Side-chain changes in a nanobody against ribosomal protein uS9

The target is uS9, a protein of the small ribosomal subunit.

Target sequence: MTHAKVIDGRYYGTGKRKNAIARVFLSSGAGNVTVNGRTFDNYFPREILRIIAMQPFAALGKENQFDVEVNVRGGGVSSQAEAVRHGIARALVRLDEHNKPTLKRAGYLTRDARKKERKKPGQPGARKKFQYSKR

Starting nanobody sequence: EVQLVESGGGVVQPGGSLRLSCAASGFTFEDHFMSWVRQAPGKGPEWVSAISPGGSATYYADSVKGRFTISRDNSKNTLYLQMNSLRPEDTALYYCAKDNAFLDGDLSDISSQGTLVTVSS

Computed backbone of the complex, before any changes:
Amino acid sequence: MTHAKVIDGRYYGTGKRKNAIARVFLSSGAGNVTVNGRTFDNYFPREILRIIAMQPFAALGKENQFDVEVNVRGGGVSSQAEAVRHGIARALVRLDEHNKPTLKRAGYLTRDARKKERKKPGQPGARKKFQYSKR
Amino acid sequence: EVQLVESGGGVVQPGGSLRLSCAASGFTFEDHFMSWVRQAPGKGPEWVSAISPGGSATYYADSVKGRFTISRDNSKNTLYLQMNSLRPEDTALYYCAKDNAFLDGDLSDISSQGTLVTVSS
């Protein structure tokens, strides 16, 4: 799509969750992941956080096909893992727009970290208000 | 509304096996990661296993690797956990969860009753 976004075969995506911001760079590779200059398991020692961050790849069946470099700041570690997930999802759409429907249905392209809806005029209880009707 | 109904729990001797099921409704099951979480008496919630929407990627906590197998049947909107070589420390109330509902260690977002597994001699 845009010429400035594909430099040296890398695809960029920014992810956000609460106060966490993740800048994600994807390139073809064997699945190496670095976060803030550290190895993936060093930065996210809790396995579930690593799983959450990588969910977009798992949803597409594309595990271990990309090297991922992440610069993340702000928020707590759980929010950072979700911000990384969001950035990876956006980079994957930039890489191939055919990835978008699957990632959108899974909810990985929405940065709305405030899923716990705050009180606002007319808000019903829990999860009664769906985004739109189902078929 | 999201509904998850667990079944298959029971009392079993150490070394035994059980198969848990989770019937899902109220969402497009095949689009979502699913997880198993357990809570032993007097302890906090512990993530057990997760499976990708298509079923091709599976994940296990170290405490259950090699003994438990997660699977799903998207045509029946059902999640499974095959538990083999059960140990007394596997005794817990087991819940299934949509996506990462347990991430913050708070089971209040899990709307199901769970199914009890008791492993004792």

The site on the target is mostly helical. Glu47, Ile48, Leu49, Ile51, Ile52, Gln55, Ala58, Ala59, Ser78, Arg105 and Ala106 lie in helices, while Arg46, Gly61, Glu63 and Tyr108 lie in loops. Residues are numbered sequentially along each chain, not by an antibody scheme.

All structures here are modeled rather than measured, so read every effect on binding as a prediction. Each step alters the template, meaning the best binder so far, and is compared with it. The starting nanobody is the first template.

1. What happens with valine in place of Ser52 and methionine in place of Pro53? In the binder's second binding loop, these residues rest against the target's Ala58 and Ala59, respectively. Result: The pair is predicted to diminish binding, and the variant has no reliable placement on the target. Larger side chains may fit poorly so close to the helix, or the loop may miss proline's rigidity, but the two effects cannot be separated.

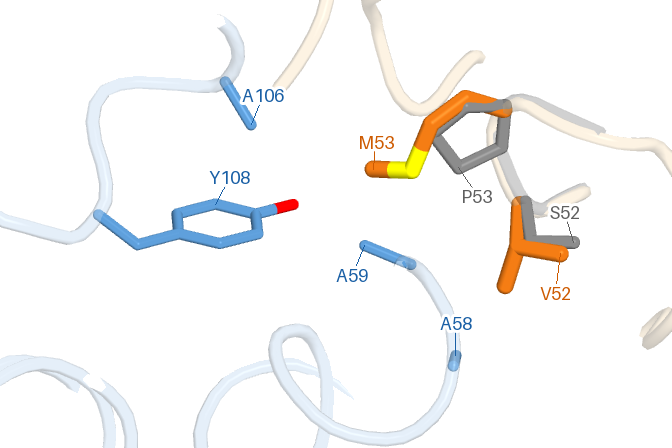
Valine in place of Ser52 and methionine in place of Pro53 are overlaid on the template's pose, with old side chains gray, new ones orange and the target's Ala58, Ala59, Ala106 and Tyr108 blue. Dashes in these pictures mark polar contacts in a single prediction; the discussion ignores those that don't recur across predictions.

2. How does the binder fare with leucine in place of Phe33? This ring in the first binding loop lies against the target's Gln55 and Ala58. Result: It comes out far behind in the prediction, with no dependable model of the complex. Leucine is also hydrophobic, so the size and flat shape of the ring probably matter here.

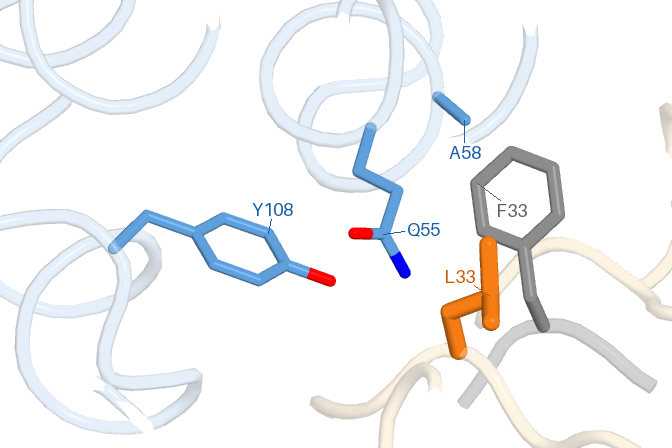
Leucine in place of Phe33 is shown with the target's Gln55, Ala58 and Tyr108.

3. What follows from tryptophan in place of Ser56 and alanine in place of Asn100? The serine, in the binder's second loop, only grazes the target's Ala58 and Glu63. The asparagine, in the third loop, touches the target's Ile52 and hydrogen-bonds to its Gln55. Result: Predicted binding is greatly diminished, and where the binder sits becomes uncertain. Alanine cannot make that side-chain hydrogen bond, and tryptophan adds considerable bulk, so either could be responsible.

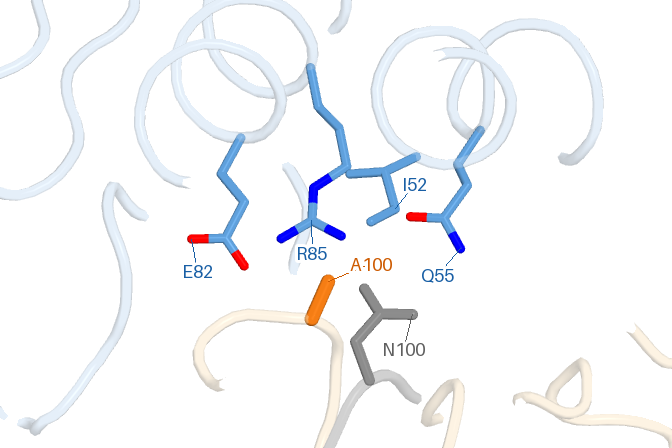
Alanine in place of Asn100 appears with the target's Ile52, Gln55, Glu82 and Arg85.

4. What does threonine in place of Asp31 do? This aspartate in the binder's first loop leans on the target's Arg105 and forms a salt bridge with it. Result: The variant comes out behind in the prediction and finds no convincing pose. The likely reason is that neutral threonine cannot balance the arginine's positive charge.

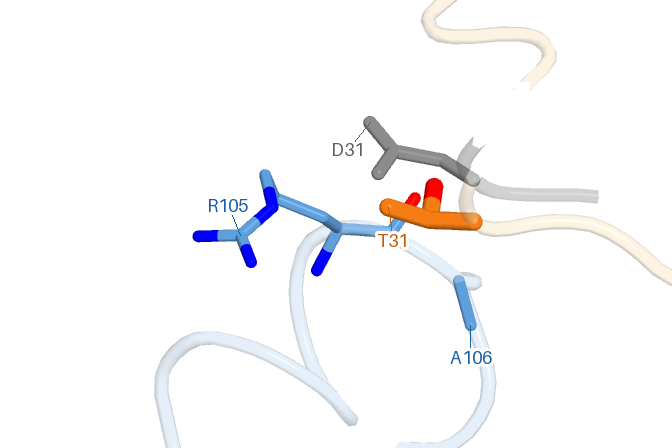
Threonine in place of Asp31 is drawn with the target's Arg105 and Ala106.

5. What about phenylalanine in place of Asn100? The binder's asparagine contacts the target's Ile52 and shares a hydrogen bond with its Gln55. Result: This change is predicted to boost binding greatly, and the variant becomes the template. The ring lies against the target's Ile48, Ile51, Ile52 and Gln55. The pose shifts, and the binder's Ser52 leaves the target's Ala58. Burying this cluster of isoleucines away from water probably repays more than the lost hydrogen bond costs.

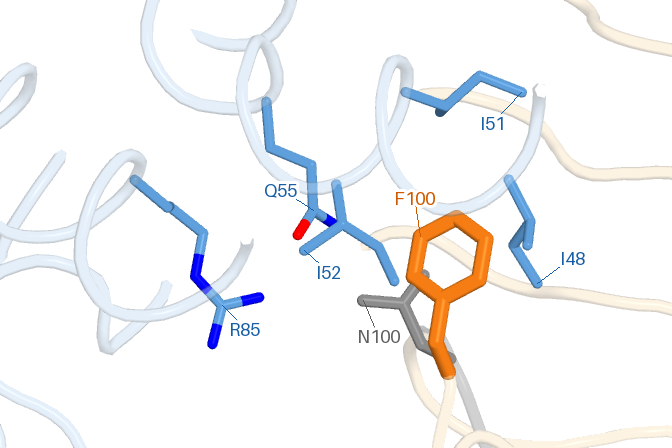
Phenylalanine in place of Asn100 is shown with the target's Ile48, Ile51, Ile52, Gln55 and Arg85.

6. How does the template respond to asparagine in place of Phe33 and asparagine in place of Asp109? The ring covers the target's Gln55 and Ala58, while the aspartate, at the end of the third loop, has no lasting contact with the target. Result: The variant falls far behind in the prediction and cannot be placed with confidence. Given step 2, losing the ring is the likelier cause, though the other change is not tested alone.

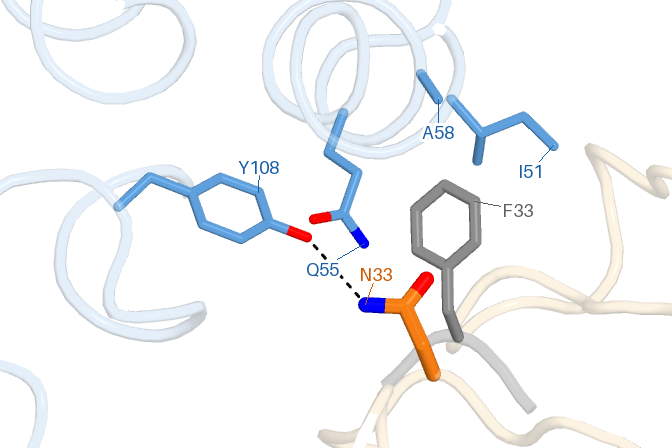
Asparagine in place of Phe33 appears with the target's Ile51, Gln55, Ala58 and Tyr108.

7. What comes of phenylalanine in place of His32 and phenylalanine in place of Leu103? The binder's first-loop histidine touches the target's Ala106, and its third-loop leucine touches the target's Ile52 and Ser78. Result: The pair comes out ahead in the prediction, and both changes join Phe100 in the template. Phe32 keeps the histidine's contact, while Phe103 keeps the leucine's and also reaches the target's Ile48 and Leu49. The binder's Ser52 returns to the target's Ala58, and the binder's Asp99 gains a hydrogen bond to the target's Gln55. Fuller nonpolar packing may explain the gain, but neither change can take the credit alone.

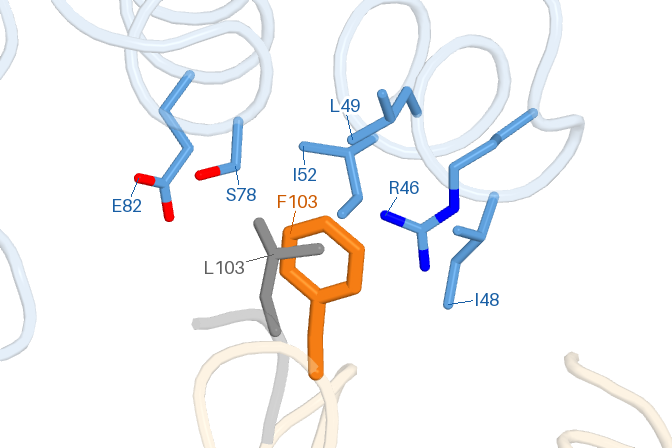
Phenylalanine in place of Leu103 is drawn with the target's Arg46, Ile48, Leu49, Ile52, Ser78 and Glu82.

8. What is the effect of lysine in place of Ser56? The binder's serine brushes the target's Ala58, Gly61 and Glu63. Result: Predicted binding is about the same, so the template stays. The pose shifts, and lysine only skims the target's Gly61, forming no salt bridge with the target's Glu63. Its charge probably remains out in the solvent.

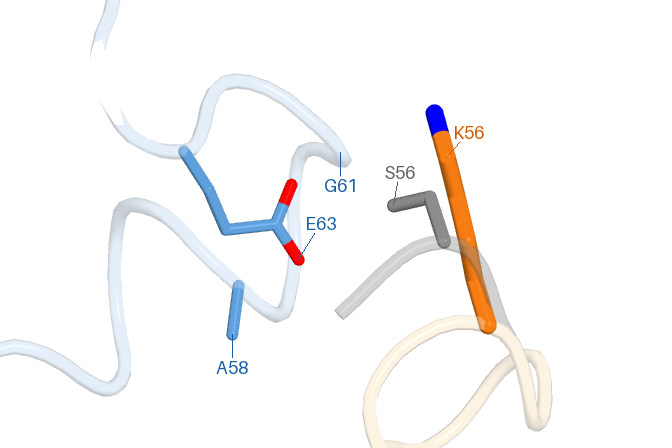
Lysine in place of Ser56 is shown with the target's Ala58, Gly61 and Glu63.

9. What happens with tryptophan in place of Phe100 and leucine in place of Phe103? Both binder rings touch the target's Ile48 and Ile52, with the first also meeting its Ile51 and Gln55, and the second its Leu49 and Ser78. Result: Together the changes are predicted to diminish binding sharply, leaving no trustworthy pose. Tryptophan may be too large for the space along the helix, and leucine may cover less of it, but this step cannot divide the blame.

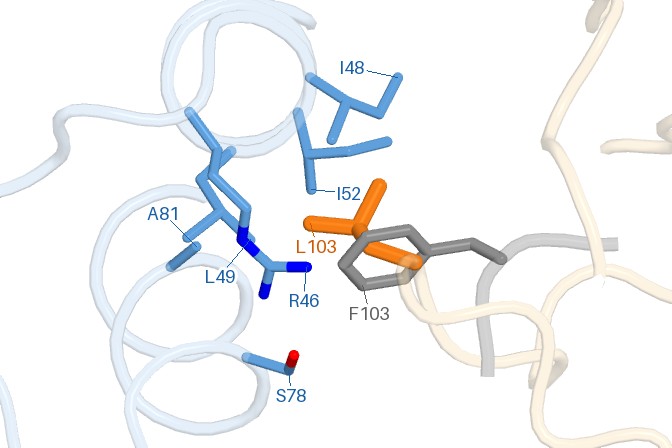
Leucine in place of Phe103 appears with the target's Arg46, Ile48, Leu49, Ile52, Ser78 and Ala81.

10. How does glycine in place of Ser56 compare? The binder's serine makes only light contact with the target's Ala58, Gly61 and Glu63. Result: The variant comes out roughly level in the prediction and is not carried forward. Glycine just grazes the target's Glu63, and the serine's hydroxyl appears to contribute little.

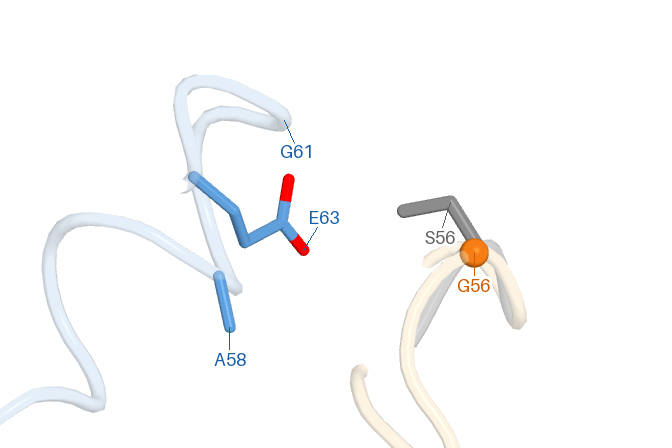
Glycine in place of Ser56 is drawn with the target's Ala58, Gly61 and Glu63.

11. What do asparagine in place of Phe32 and leucine in place of Phe103 do together? The first binder ring rests on the target's Ala106, and the second on its Ile48, Leu49, Ile52 and Ser78. Result: The design comes out far behind in the prediction. In a shifted pose, Asn32 holds no stable contact, Leu103 misses the target's Ser78, and the binder's Ser52 parts from the target's Ala58. A small polar residue may be a poor partner for the target's Ala106, although the leucine could also contribute.

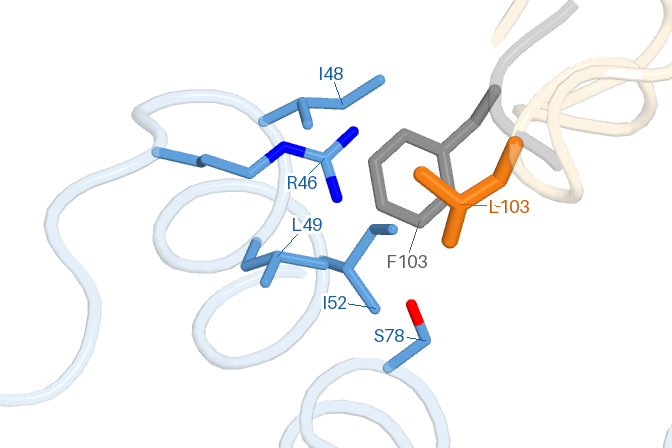
Leucine in place of Phe103 is shown with the target's Arg46, Ile48, Leu49, Ile52 and Ser78.

12. What about proline in place of Phe32 and methionine in place of Ser52? These binder residues sit against the target's Ala106 and Ala58, respectively. Result: Predicted binding is much diminished. The binder adopts a different pose, with Pro32 making no consistent contact and Met52 merely brushing the target's Ala58 and Glu63. Proline may distort the first loop, methionine may crowd the second, or both.

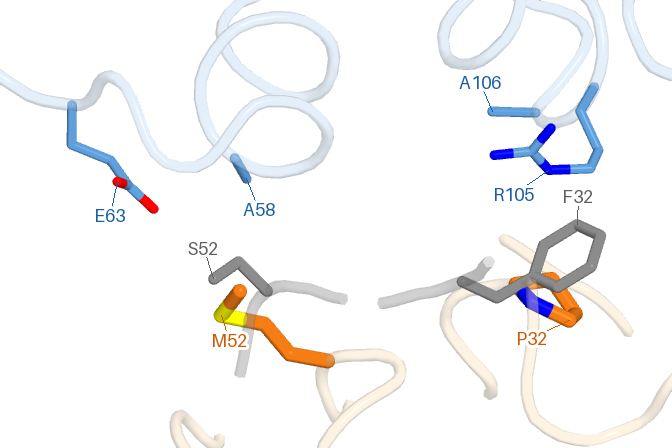
Proline in place of Phe32 and methionine in place of Ser52 appear with the target's Ala58, Glu63, Arg105 and Ala106.

13. How does the binder fare with threonine in place of Ser56 and glutamate in place of Phe100? The serine skims the target's Ala58, Gly61 and Glu63, while the ring covers its Ile48, Ile51, Ile52 and Gln55. Result: The prediction puts this variant far behind, without a reliable pose. Since binder position 56 tolerates lysine and glycine, the likelier cause is glutamate, whose charge is costly to bury among isoleucines.

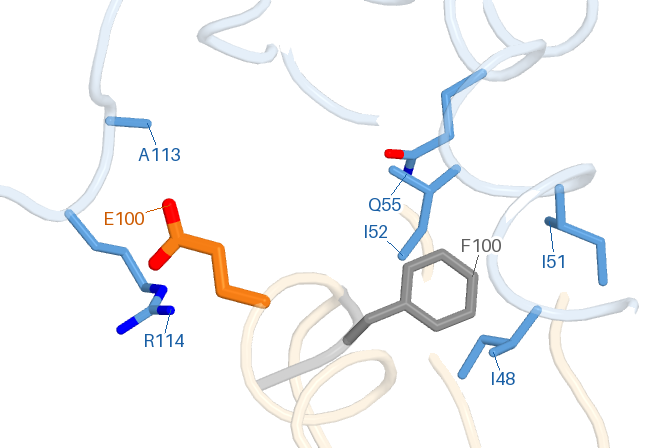
Glutamate in place of Phe100 is overlaid on the template's pose, with the target's Ile48, Ile51, Ile52, Gln55, Ala113 and Arg114.

14. What follows from aspartate in place of Ser56 and leucine in place of Phe103? The binder's serine lightly touches the target's Ala58, Gly61 and Glu63, and the ring meets the target's Ile48, Leu49, Ile52 and Ser78. Result: Predicted binding is essentially unchanged, and the template is kept. Asp56 has no lasting contact, while Leu103 retains the target's Ile48 and Ile52. Unless the two changes offset each other, leucine seems adequate here, which points toward Trp100 in step 9 and Asn32 in step 11 as the main liabilities.

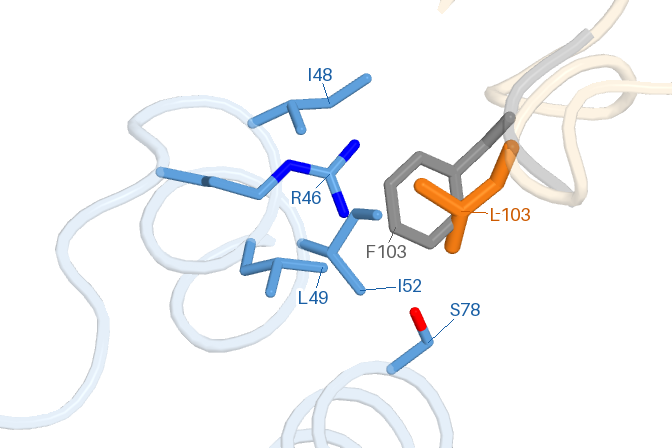
Leucine in place of Phe103 is drawn with the target's Arg46, Ile48, Leu49, Ile52 and Ser78.

15. What does aspartate in place of Phe32 do? The binder's ring lies against the target's Ala106. Result: This single change is predicted to diminish binding greatly. Aspartate finds no stable partner, the pose shifts, and the binder's Pro53 loses the target's Ala59. Along with the asparagine and proline variants, this suggests that the position needs a ring as large as that of histidine or phenylalanine to reach the target.

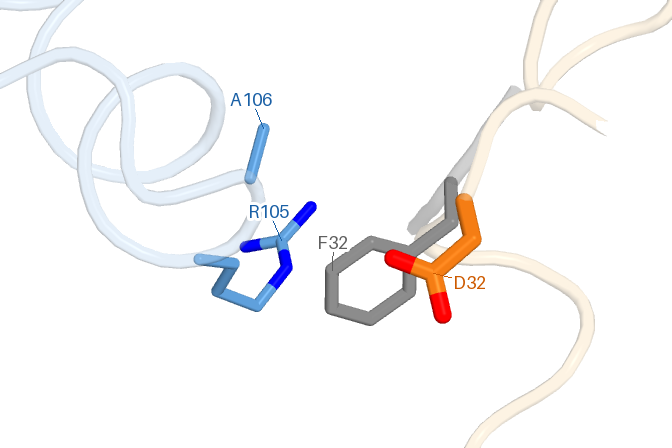
Aspartate in place of Phe32 is shown with the target's Arg105 and Ala106.

16. What comes of glutamate in place of Asp31 and aspartate in place of Ser56? The binder's Asp31 touches the target's Arg105 in a salt bridge, and the serine grazes the target's Ala58, Gly61 and Glu63. Result: The pair ends up far behind in the prediction. Glu31 keeps both contact and bridge, while Asp56 has no steady partner. As the pose shifts, the binder's Lys65 gains a salt bridge to the target's Glu47, but the binder's Ser52 and Phe102 lose the target's Ala58 and Ile48, respectively. Because Asp56 seems tolerated in step 14, glutamate's extra length may be displacing the binder, though the contacts do not settle this.

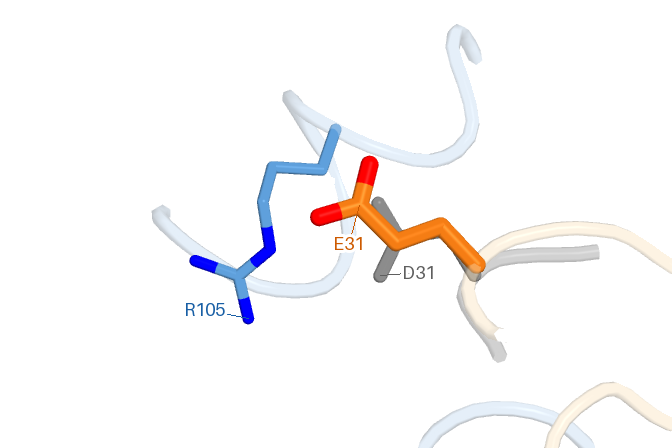
Glutamate in place of Asp31 appears with the target's Arg105.

17. What happens with methionine in place of Phe100 and aspartate in place of Phe103? Between them, these binder rings cover the target's Ile48, Leu49, Ile51, Ile52, Gln55 and Ser78. Result: The changes are predicted to diminish binding steeply. Met100 keeps the isoleucines but not the target's Gln55, and Asp103 makes no sustained contact. In the shifted pose, the binder's Lys65 forms a salt bridge with the target's Glu47, and the binder's Phe102 reaches the target's Ile52. A charge beside the hydrophobic patch is a plausible cause, but methionine may share the blame.

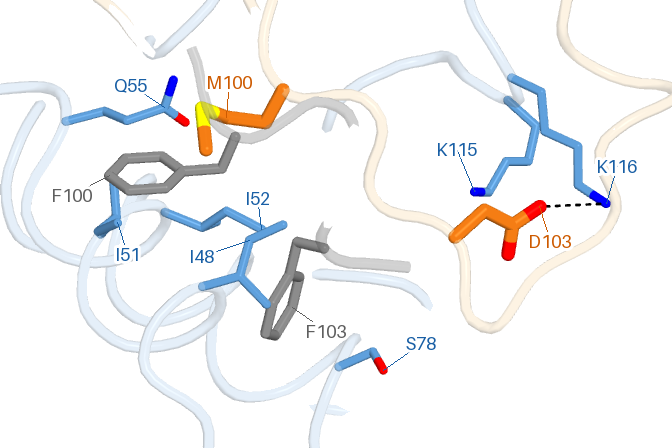
Methionine in place of Phe100 and aspartate in place of Phe103 are drawn with the target's Ile48, Ile51, Ile52, Gln55, Ser78, Lys115 and Lys116.

The best design overall is the template from step 7, with phenylalanine in place of each of His32, Asn100 and Leu103. It comes out far ahead of the starting nanobody in the prediction, and its interface is modeled with confidence.

Final sequence: EVQLVESGGGVVQPGGSLRLSCAASGFTFEDFFMSWVRQAPGKGPEWVSAISPGGSATYYADSVKGRFTISRDNSKNTLYLQMNSLRPEDTALYYCAKDFAFFDGDLSDISSQGTLVTVSS

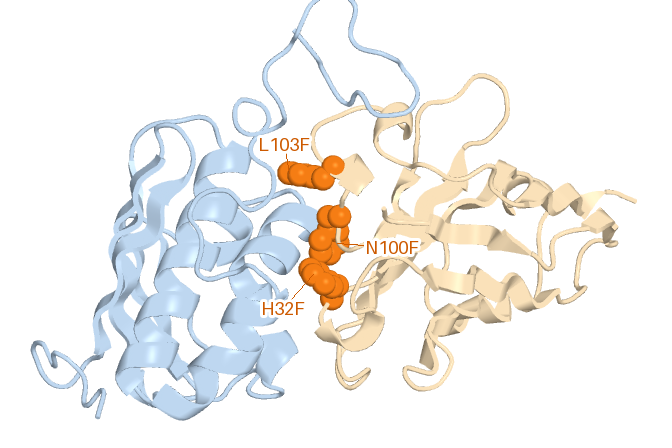
The whole final complex shows the target in pale blue and the binder in pale orange, with side chains that differ from the start as orange spheres.

Against this target, the predictions favor hydrophobic cover for the helical patch of Ile48, Leu49, Ile51 and Ile52. Phenylalanine at binder position 100 gives the clearest gain, and position 103 appears to accept either phenylalanine or leucine. The binder's Trp47, Tyr59 and Phe102 also touch this patch, and its Asp99 hydrogen-bonds to the target's Gln55, though no step tests these residues.

In the binder's first loop, the predictions favor aspartate at 31 for the target's Arg105, an aromatic ring at 32 for its Ala106, and phenylalanine at 33 for its Gln55 and Ala58. In the second loop, the compact Ser52 and Pro53 seem worth keeping, although they are changed only in pairs. Binder position 56 lies at the rim and accepts lysine or glycine without predicted gain.

The predictions argue against charged side chains at binder positions 100 and 103, and against tryptophan at 100, all on the evidence of paired changes. They also disfavor small polar residues at 32 and 33. Even conservative swaps call for care, since the variants with leucine at 33 or glutamate at 31 fall far behind in the prediction, suggesting that shape and reach matter here as well as charge and hydrophobicity.